# Fitting a minibinder to a YHYH domain-containing protein

This site asks a binder to cover a greasy helix and neighbouring strands while accommodating the charges and polar backbone around them. Burying nonpolar surface is generally favorable, but burying a polar group without a partner is costly.

The target is a YHYH domain-containing protein from Paenibacillus: MIFKKTILTIALLSLSFASFSSAHPGKTDSKGGHTCWTNCAKWGLKDGEYHYHKGGFFIGEIPTNKPTPSTSDVEEVIPAGHVKVTLPSFKVYINYKTGASDAQNSTLKYPLFLYNDIIYAPLNYDMCSTLTIENNWSSEVGLSLKKTDTEIGEGVRFQRIEGSSTQPTNMYAHLPTFNIFINDVWVDNGNEEYPFLVYNDVTYYPMTWHFNSKFGLTTGLKDNRFDIFKVD

The starting binder has 74 residues and three helices: MKANPGMSEEDMLEIIEKTADQLADYLEEAEDEEIDYEFFKEAFERFRDRIEIMLNVEVDVDVEELWEIVKEEQ

Backbone model:
């Protein structure tokens, strides 16, 4: 049977008016410097403030990831040049053509984590090979990332080749000290609203649409579950 | 918290269009003898659910009526 894409597209566009109730899709690109419009105090920005960061990004000036009330009486000291990141409370699933599998994120050697309510993914071997991201490093160039045309399929199911770990209670990340390129385009990380970070010597990228679209990826968060899709 | 912040309406339409392409390809890879209403419904609902997850929307479509339309194209 040959199924017309147009009919299927029209059917899938039959959206309910209730679909955008509390989720506010960004009307502006998160890159290129734009006005902050949600929770600006949490990011260390004032409402309507435009920020342009030249050179390095210092994260240690404003604690952005204060835990909700906890019974801990331990005074936390964030190392200089670092920010606190946290494990998500939701499960992480990687979607294939015909199914999905639980990454068991909290036990990964390099788990996805949260910074400033943004989900960050590791650019390690296991994740890059699963998400079909080409990852090349050299001391002369820095980090070069490229989208591939390989789909997330049955033959590239998530495998834990790099092993497992339990994360410390306090996880700290810092800015990269090297250049980053996506599809041969330099990332001006010092001016990104959500910059790339480094955790345990692994580079992490923020899973915003701005970056996910460059890898042919998209994500969803629904019913306390985070899903990663390859769509291109 | 958003899973995929910064997505515009144009980006959302592009994702829906790409998801429809994936569904069409999935159905075309199946043998004609395997494709009945139940097979179609399961396939459509899987890709619909992806759109609802990715875009935080609800897709409101009568799948049985859609099947009758798609079936008549043959």
């Amino acid at each position: 049977m040959i199924f017309k894409k147009t009919i299927l597209t029209i059917a899938l566009l039959s959206l309910s008016f209730a679909s955008f109730s509390s989720a506010h899709p960004g009307k502006t690109d998160s890159k290129g410097g734009h006005t902050c419009w949600t929770n600006c105090a949490k990011w260390g920005l004032k409402d309507g403030e435009y920020h342009y960061h030249k050179g390095g990004f210092f994260i240690g000036e404003i604690p952005t990831n204060k835990p909700t009330p906890s019974t801990s009486d331990v005074e936390e000291v964030i190392p200089a040049g670092h920010v606190k990141v946290t494990l998500p409370s939701f499960k992480v699933y990687i979607n294939y053509k015909t199914g999905a599998s639980d990454a068991q994120n909290s036990t990964l050697k390099y788990p996805l984590f949260l910074y400033n309510d943004i989900i960050y993914a590791p650019l390690n071997y296991d994740m890059c090979s699963t998400l079909t991201i080409e990852n090349n490093w050299s001391s002369e160039v820095g980090l070069s990332l490229k989208k591939t045309d390989t789909e997330i399929g049955e033959g590239v199911r998530f495998q834990r080749i790099e092993g497992s770990s339990t994360q410390p209670t306090n996880m700290y990340a810092h800015l990269p000290t090297f250049n980053i390129f996506i599809n041969d385009v330099w990332v001006d990380n010092g001016n990104e609203e959500y910059p790339f970070l480094v955790y345990n010597d692994v580079t992490y990228y923020p899973m915003t649409w701005h970056f996910n679209s460059k890898f042919g990826l998209t994500t969803g968060l629904k019913d306390n579950r985070f899903d990663i899709f390859k769509v291109d | 918290m958003k899973a995929n912040p910064g997505m515009s309406e144009e980006d959302m339409l592009e994702i829906i269009e790409k998801t429809a392409d994936q569904l069409a390809d999935y159905l075309e890879e199946a043998e004609d003898e395997e494709i009945d209403y139940e097979f179609f419904k399961e396939a459509f609902e899987r890709f619909r659910d992806r759109i609802e997850i990715m875009l935080n929307v609800e897709v409101d479509v009568d799948v049985e009526e859609l099947w009758e339309i798609v079936k008549e194209e043959q």

All structures and changes in binding described here are predicted, not measured. Each design is built on, and compared with, the best so far, called the baseline. Residues belong to the binder unless marked as the target's.

## The target's strands and hydrophobic helix

The first design changes Tyr26 to Leu and Ile53 to Leu. Tyr26 rests on target Thr98, and Ile53 on target Gly220 and Phe229. The variant is predicted to bind worse. Both leucines only graze the target, and Arg50 loses its hydrogen bond to the target's Lys97 backbone. Shape probably matters here as well as greasiness.

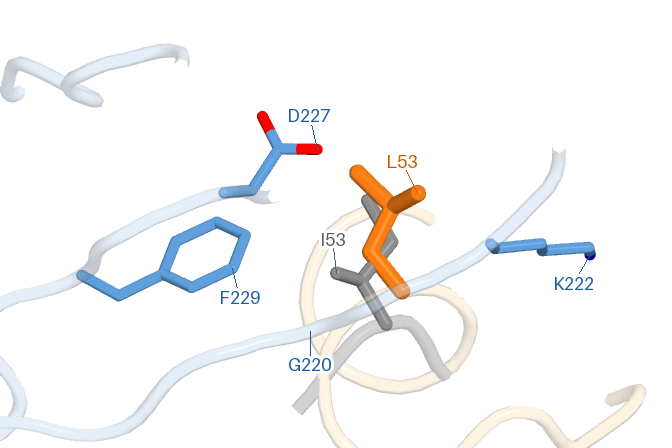
Ile53 to Leu near target Gly220 and Phe229, with the old side chain gray, the new one orange and target residues blue. Here and below, any dashes link polar atoms that lie close in one sampled model; the text goes by what most predictions agree on, which may be fewer bonds.

Next come Met1 to Ile and Val61 to Thr. Met1 lies among target Phe90, Leu114, Asp117, Ile119 and Leu221, while Val61 meets target Ala11. With these replacements the baseline is predicted to be outperformed, so both carry forward. Ile1 keeps the hydrophobic partners, Thr61 adds a hydrogen bond to the target's Ala11 backbone, and Lys2 pairs its backbone with target Asp117. Threonine offers a hydroxyl on a valine-like shape, which may help, though neither replacement is tested alone.

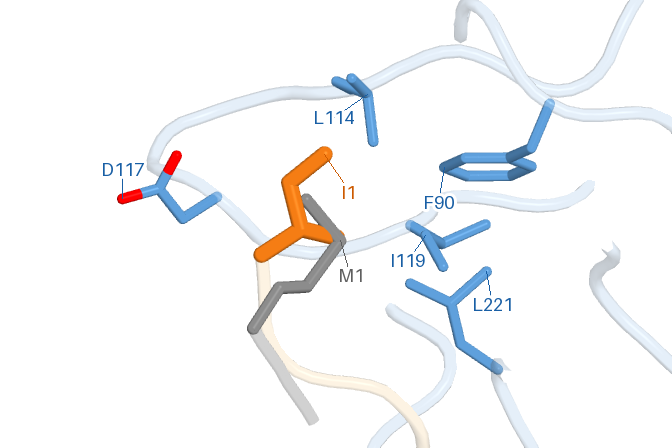
Met1 to Ile among target Phe90, Leu114, Ile119 and Leu221.

Ile16 to Trp and Gln74 to Arg alter a contact with target Leu12 and Leu13 and a faint one with target Met1. Calculations indicate that the pair is neutral toward complex formation. Trp16 reaches target Leu13, Ser16 and Phe20, and Arg74 settles against target Met1. The binder shifts, however, and lost packing around target Leu8 may cancel these gains.

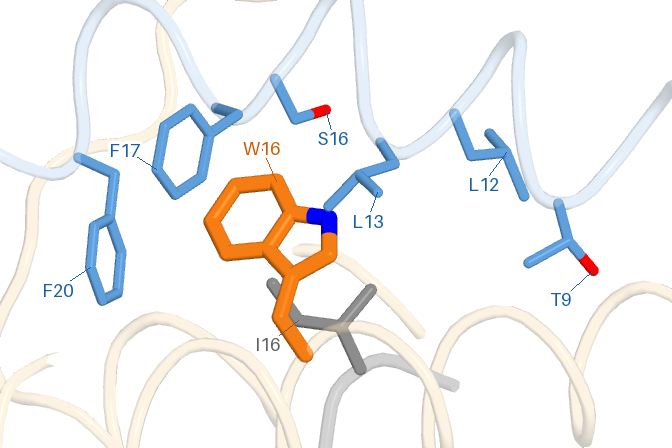
Ile16 to Trp beside target Leu12, Leu13, Ser16 and Phe20.

Another design combines Glu17 to Arg, Glu28 to Ile and Arg50 to Phe. Glu17 skims target Thr9, Glu28 has no steady partner, and Arg50 touches target Phe229 while hydrogen bonding to the backbone of target Tyr96 and Lys97. The modelled interface binds worse. All three new residues find packing in a shifted pose, but phenylalanine cannot supply arginine's hydrogen bonds, a plausible cost.

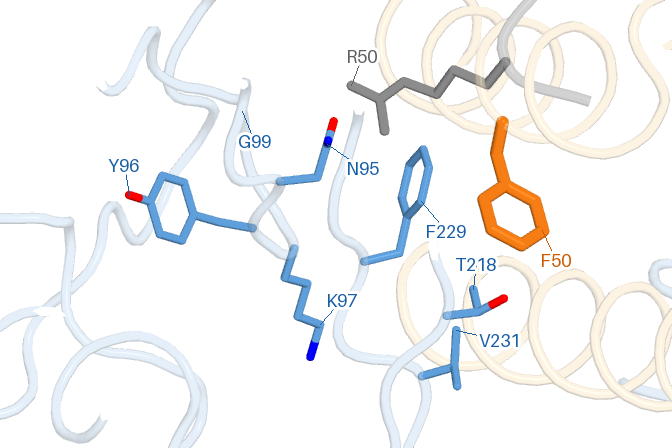
Arg50 to Phe near target Tyr96, Lys97 and Phe229.

## The binder's tail and loops

Glu17 to Asn, Val70 to Ser and Gln74 to Asn involve residues near target Thr9, Phe3 and Met1, respectively. The bottom line is essentially unchanged predicted binding. Ser70 stays against target Phe3, and Asn74 hydrogen bonds to the target's Ile2 backbone. Losses elsewhere, including Val57's contact with target Leu15, may offset that gain.

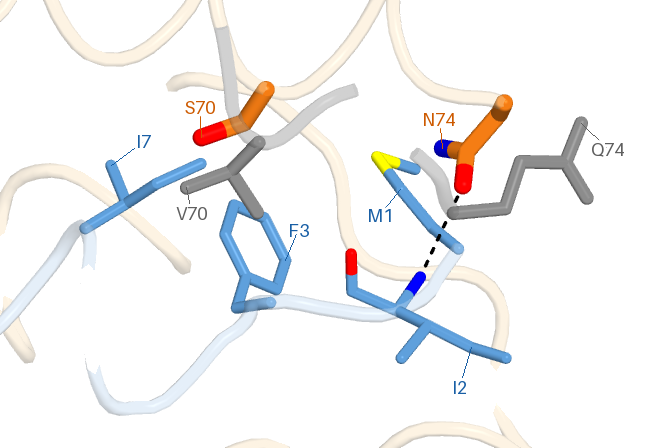
Gln74 to Asn and Val70 to Ser beside target Met1, Ile2 and Phe3.

Glu9 to Lys, Glu31 to Ala and Asp60 to Pro follow. Glu9 has no steady contact, Glu31 brushes target Met1, and Asp60 hydrogen bonds with target Ser14. The variant is expected to bind about as well. Proline, which lacks a backbone NH, gives up those bonds, while Lys9 reaches target Phe20 and perhaps compensates.

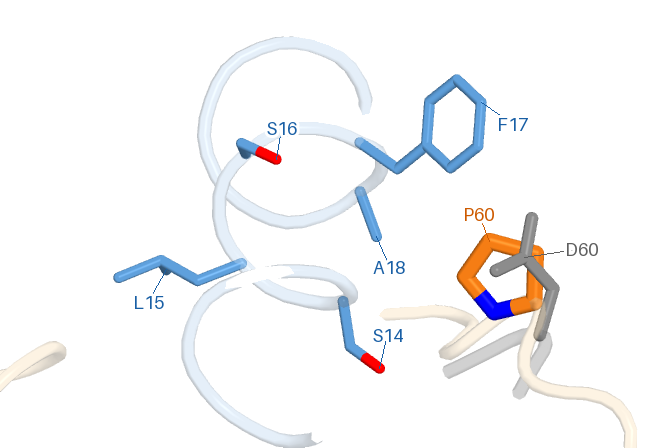
Asp60 to Pro beside target Ser14, Leu15 and Ser16.

Leu13 to Ile, Glu31 to Pro and Asp60 to Asn revisit those loop positions and add one that grazes the target's own Leu13. The baseline is predicted to be matched. Ile13 and Pro31 make no lasting contact, while Asn60 keeps the backbone pairing with target Ser14 and bonds to target Ser16. The charge at position 60 appears dispensable.

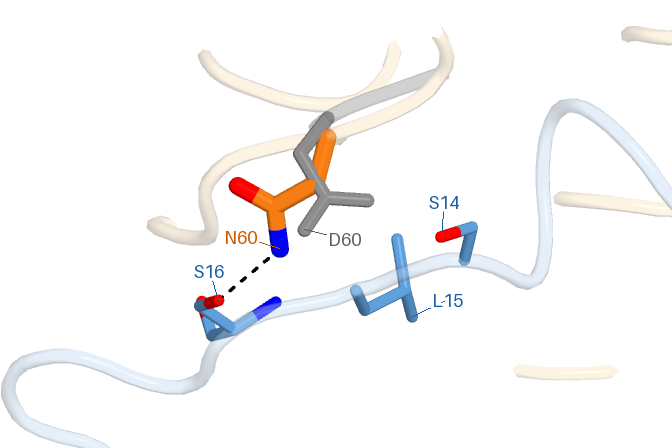
Asp60 to Asn beside target Ser14 and Ser16.

## The binder's helical face

Asp11 to Trp, Tyr26 to Lys and Asp60 to His come together. Asp11 touches and hydrogen bonds to target Trp209, Tyr26 now leans on target Lys97, and Asp60 bonds with target Ser14. Calculations indicate that the set strongly disfavors complex formation. No reliable arrangement emerges, so contacts cannot explain the result. Since position 60 tolerates other replacements, suspicion falls on the bulk at 11 or on placing Lys26 beside a target lysine.

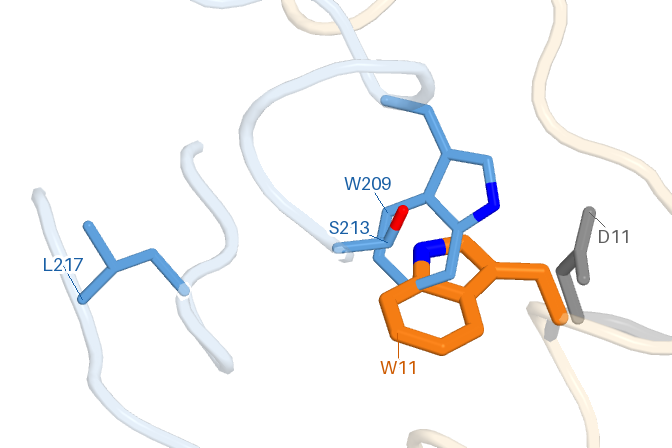
Asp11 to Trp, laid onto the baseline's pose, near target Trp209, Ser213 and Leu217.

Glu17 to Ala, Leu23 to Lys and Glu58 to Tyr involve a light touch on target Thr9, packing against target Leu8 and backbone pairing with target Ser16, respectively. The computed interface binds worse. The pose shifts, the latter two contacts disappear, and Ile16 loses its hold on the target helix. A charged lysine probably suits this greasy surface poorly, though Tyr58 may also contribute.

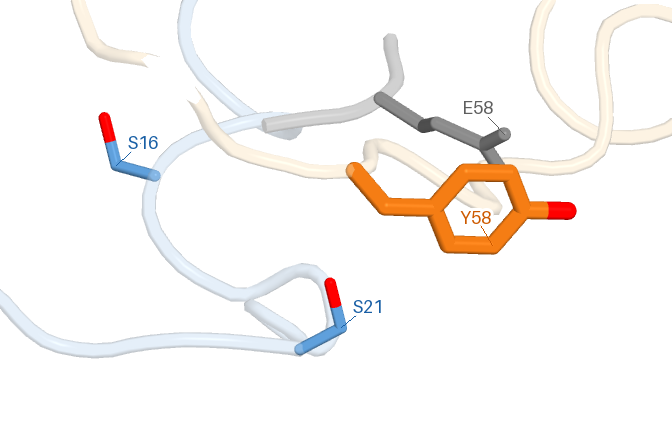
Glu58 to Tyr near target Ser16 and Ser21.

Glu17 to His and Ala20 to Val both lie near target Thr9, with Ala20 also against target Leu8. Overall, predicted binding is about the same. His17 remains peripheral, and Val20 adds target Leu12 as Ile16 loses it, which looks like an even trade.

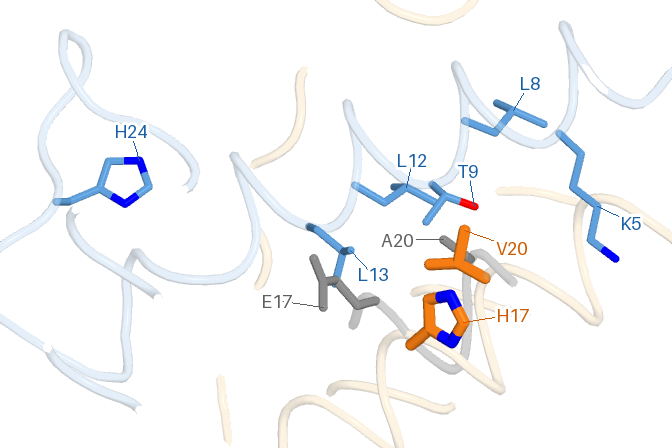
Ala20 to Val and Glu17 to His along target Leu8, Thr9, Leu12 and Leu13.

Gln22 to Arg and Leu27 to Val replace a residue bonded to the target's Lys230 backbone and one skimming target Leu8. The variant is predicted to bind about as well. Arg22 forms a salt bridge with target Glu151, and in the shifted pose Asp21 and Asp25 pair with target Lys4. Ile16 and Ala20 lose some packing, possibly spending whatever the salt bridges earn.

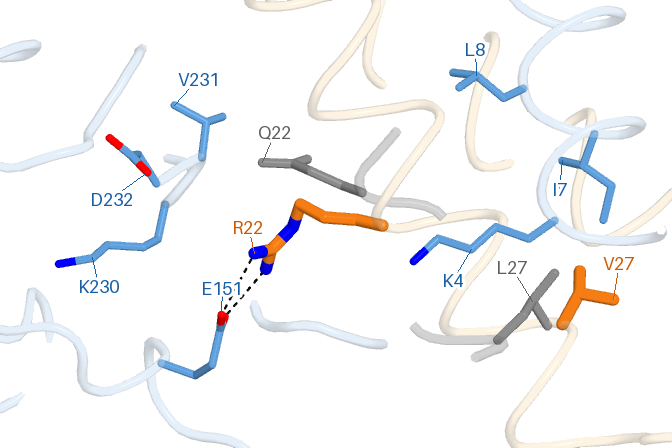
Gln22 to Arg and Leu27 to Val with target Ile7, Leu8, Glu151 and Lys230.

Glu31 to Asp accompanies Phe44 to Gln. Glu31 brushes target Met1, and Phe44 covers target Ala11 and Leu12. The baseline is matched in the prediction. Neither new residue holds a steady contact, but the binder shifts, bringing Leu23 against target Ile7 and Ala24 against target Lys4. This repacking may make up for the missing ring.

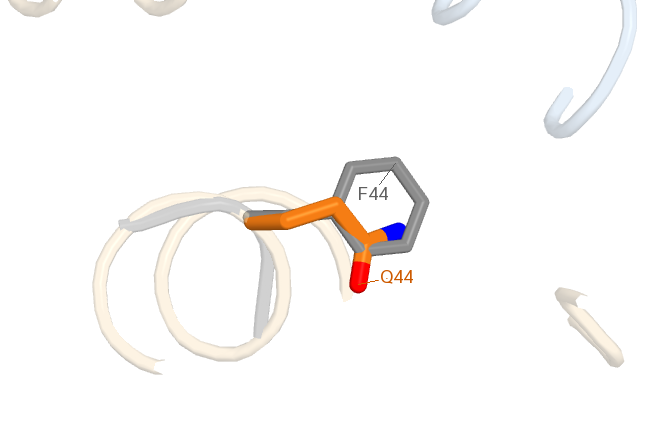
Phe44 to Gln, with the old binder laid onto the new pose and no target residue close enough to draw.

## The binder's N-terminal loop and the helices beyond

The next replacements are Ala3 to Val, Phe47 to Tyr and Gln74 to Asn. Ala3 meets target Gly220, Leu221 and Phe226, Phe47 has no steady partner, and Gln74 grazes target Met1. Calculations indicate that the set favors complex formation, and it becomes the baseline. Val3 sits on target Gly220 and Leu221, while Asn4 trades its bonds to target Met207 and Trp209 for bonds to target Thr219. Tyr47 makes only glancing contacts, and Asn74 bonds to the target's Ile2 backbone. Asn74 does the same in an earlier neutral design, so the rearranged loop is a likelier, though unproven, explanation.

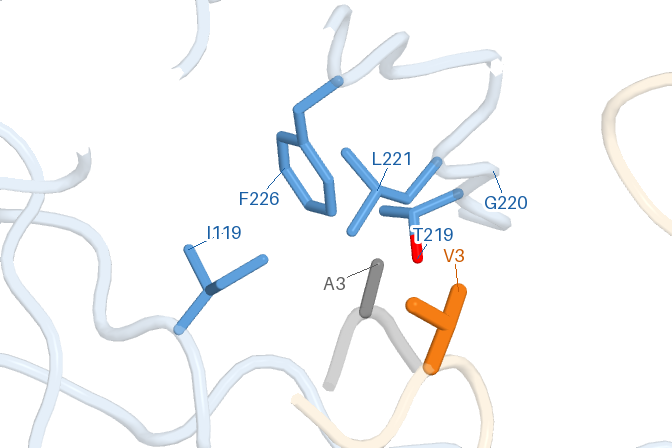
Ala3 to Val near target Thr219, Gly220, Leu221 and Phe226.

Asn4 to Phe and Ala20 to Gly change the residue bonded to target Thr219 and the one tucked against target Leu8 and Thr9. The modelled interface binds far worse. Both new residues make only faint contact, and Asp21's salt bridge to target Lys5 disappears. Phenylalanine cannot replace the amide's hydrogen bonds, and glycine tends to loosen helices, so either could be responsible.

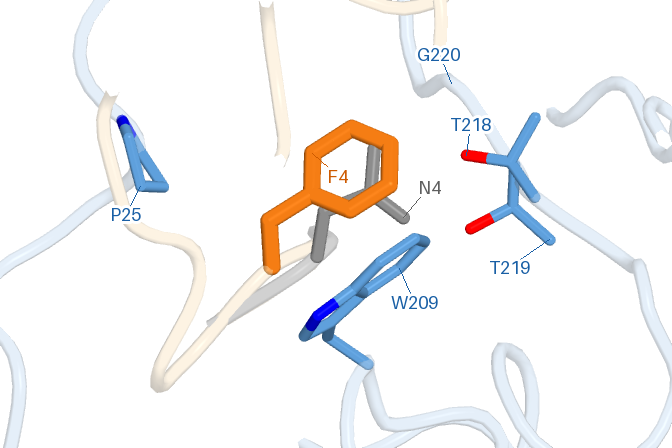
Asn4 to Phe near target Trp209, Thr218 and Thr219.

Leu13 to Lys, Leu23 to Ile and Glu58 to Gln affect residues that respectively skim target Leu13, rest on target Leu8 and pair with target Ser16. The bottom line is poorer predicted binding. Lys13 has no steady contact and Ile23 keeps its partner, but Gln58 loses the backbone pairing and Asp60 loses a bond to target Ser14. As with Tyr58, a disturbed loop may contribute.

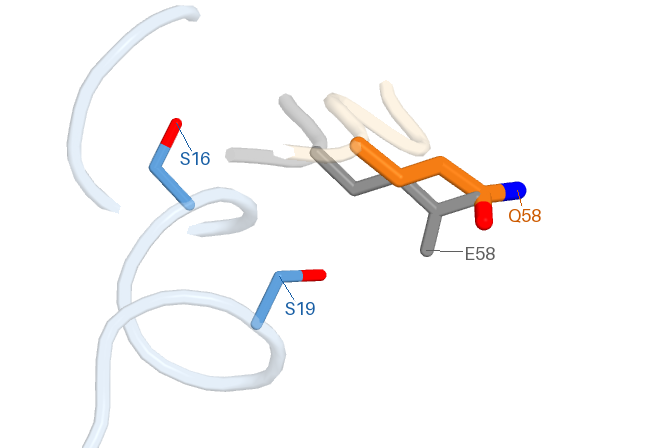
Glu58 to Gln near target Ser16 and Ser19.

Tyr47 to Asp and Met54 to Ile both fall in the second helix. Tyr47 brushes target Leu12 and Lys97, while Met54 spans target Thr218, Phe229 and Val231. The variant is predicted to bind far worse. Asp47 finds no partner, Ile54 misses target Val231, and salt bridges to target Asp232 and Lys97 vanish. An unpaired charge near nonpolar surface and isoleucine's shorter reach are both plausible causes.

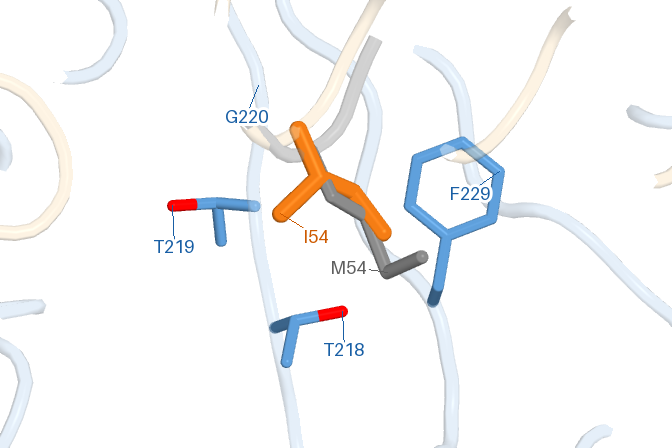
Met54 to Ile near target Thr218 and Phe229, with the old binder laid onto the new pose.

Pro5 to Asn and Arg46 to Leu replace a residue lying against target Ile118 and Thr208 and one grazing target Lys97 and Thr98. The baseline is predicted to be outperformed, and both are kept. Asn5 retains target Ile118 and pairs its backbone with target Trp209, while Leu46 settles onto target Thr98. A freer backbone may help, as may removing a positive charge near target Lys97.

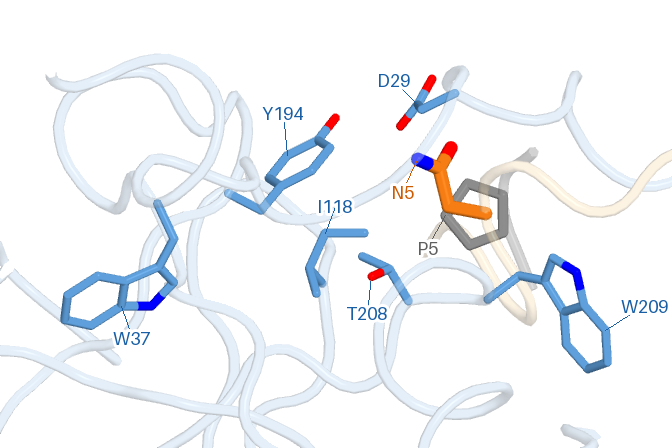
Pro5 to Asn near target Ile118, Thr208 and Trp209.

## The interface as a whole

The best design carries Met1 to Ile, Ala3 to Val, Pro5 to Asn, Arg46 to Leu, Phe47 to Tyr, Val61 to Thr and Gln74 to Asn. It is predicted to bind far better than the start, with a confidently modelled interface.

Its sequence is: IKVNNGMSEEDMLEIIEKTADQLADYLEEAEDEEIDYEFFKEAFELYRDRIEIMLNVEVDTDVEELWEIVKEEN

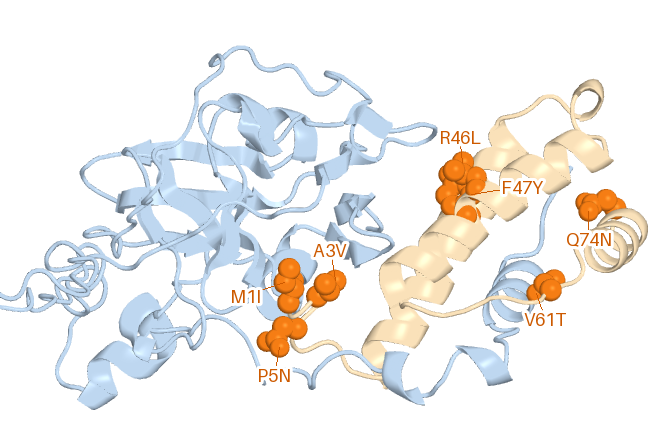
The final complex, with the target pale blue, the binder pale orange and side chains that differ from the start as orange spheres.

Because replacements come in groups, preferences at single positions are inferences. The predictions favor an N-terminal loop with branched hydrophobic residues at 1 and 3 against target Leu221, and hydrogen-bonding asparagines at 4 and 5. Along the target helix they favor nonpolar residues at 16, 20 and 23, with threonine at 61 reaching its backbone. Around target Phe229 and Lys97 they favor Ile53, Met54, the hydrogen bonds of Arg50, leucine at 46 and tyrosines at 26 and 47. Asp11 beside target Trp209 and Glu58 beside target Ser16 appear worth keeping, whereas positions 31 and 60 look permissive.

The predictions argue against introducing charge at 23, 26 or 47, glycine at 20, or aromatic rings in place of the hydrogen-bonding residues at 4, 11 and 50. They favor new contacts that leave the binder seated as it is, since no design that shifts the pose improves predicted binding.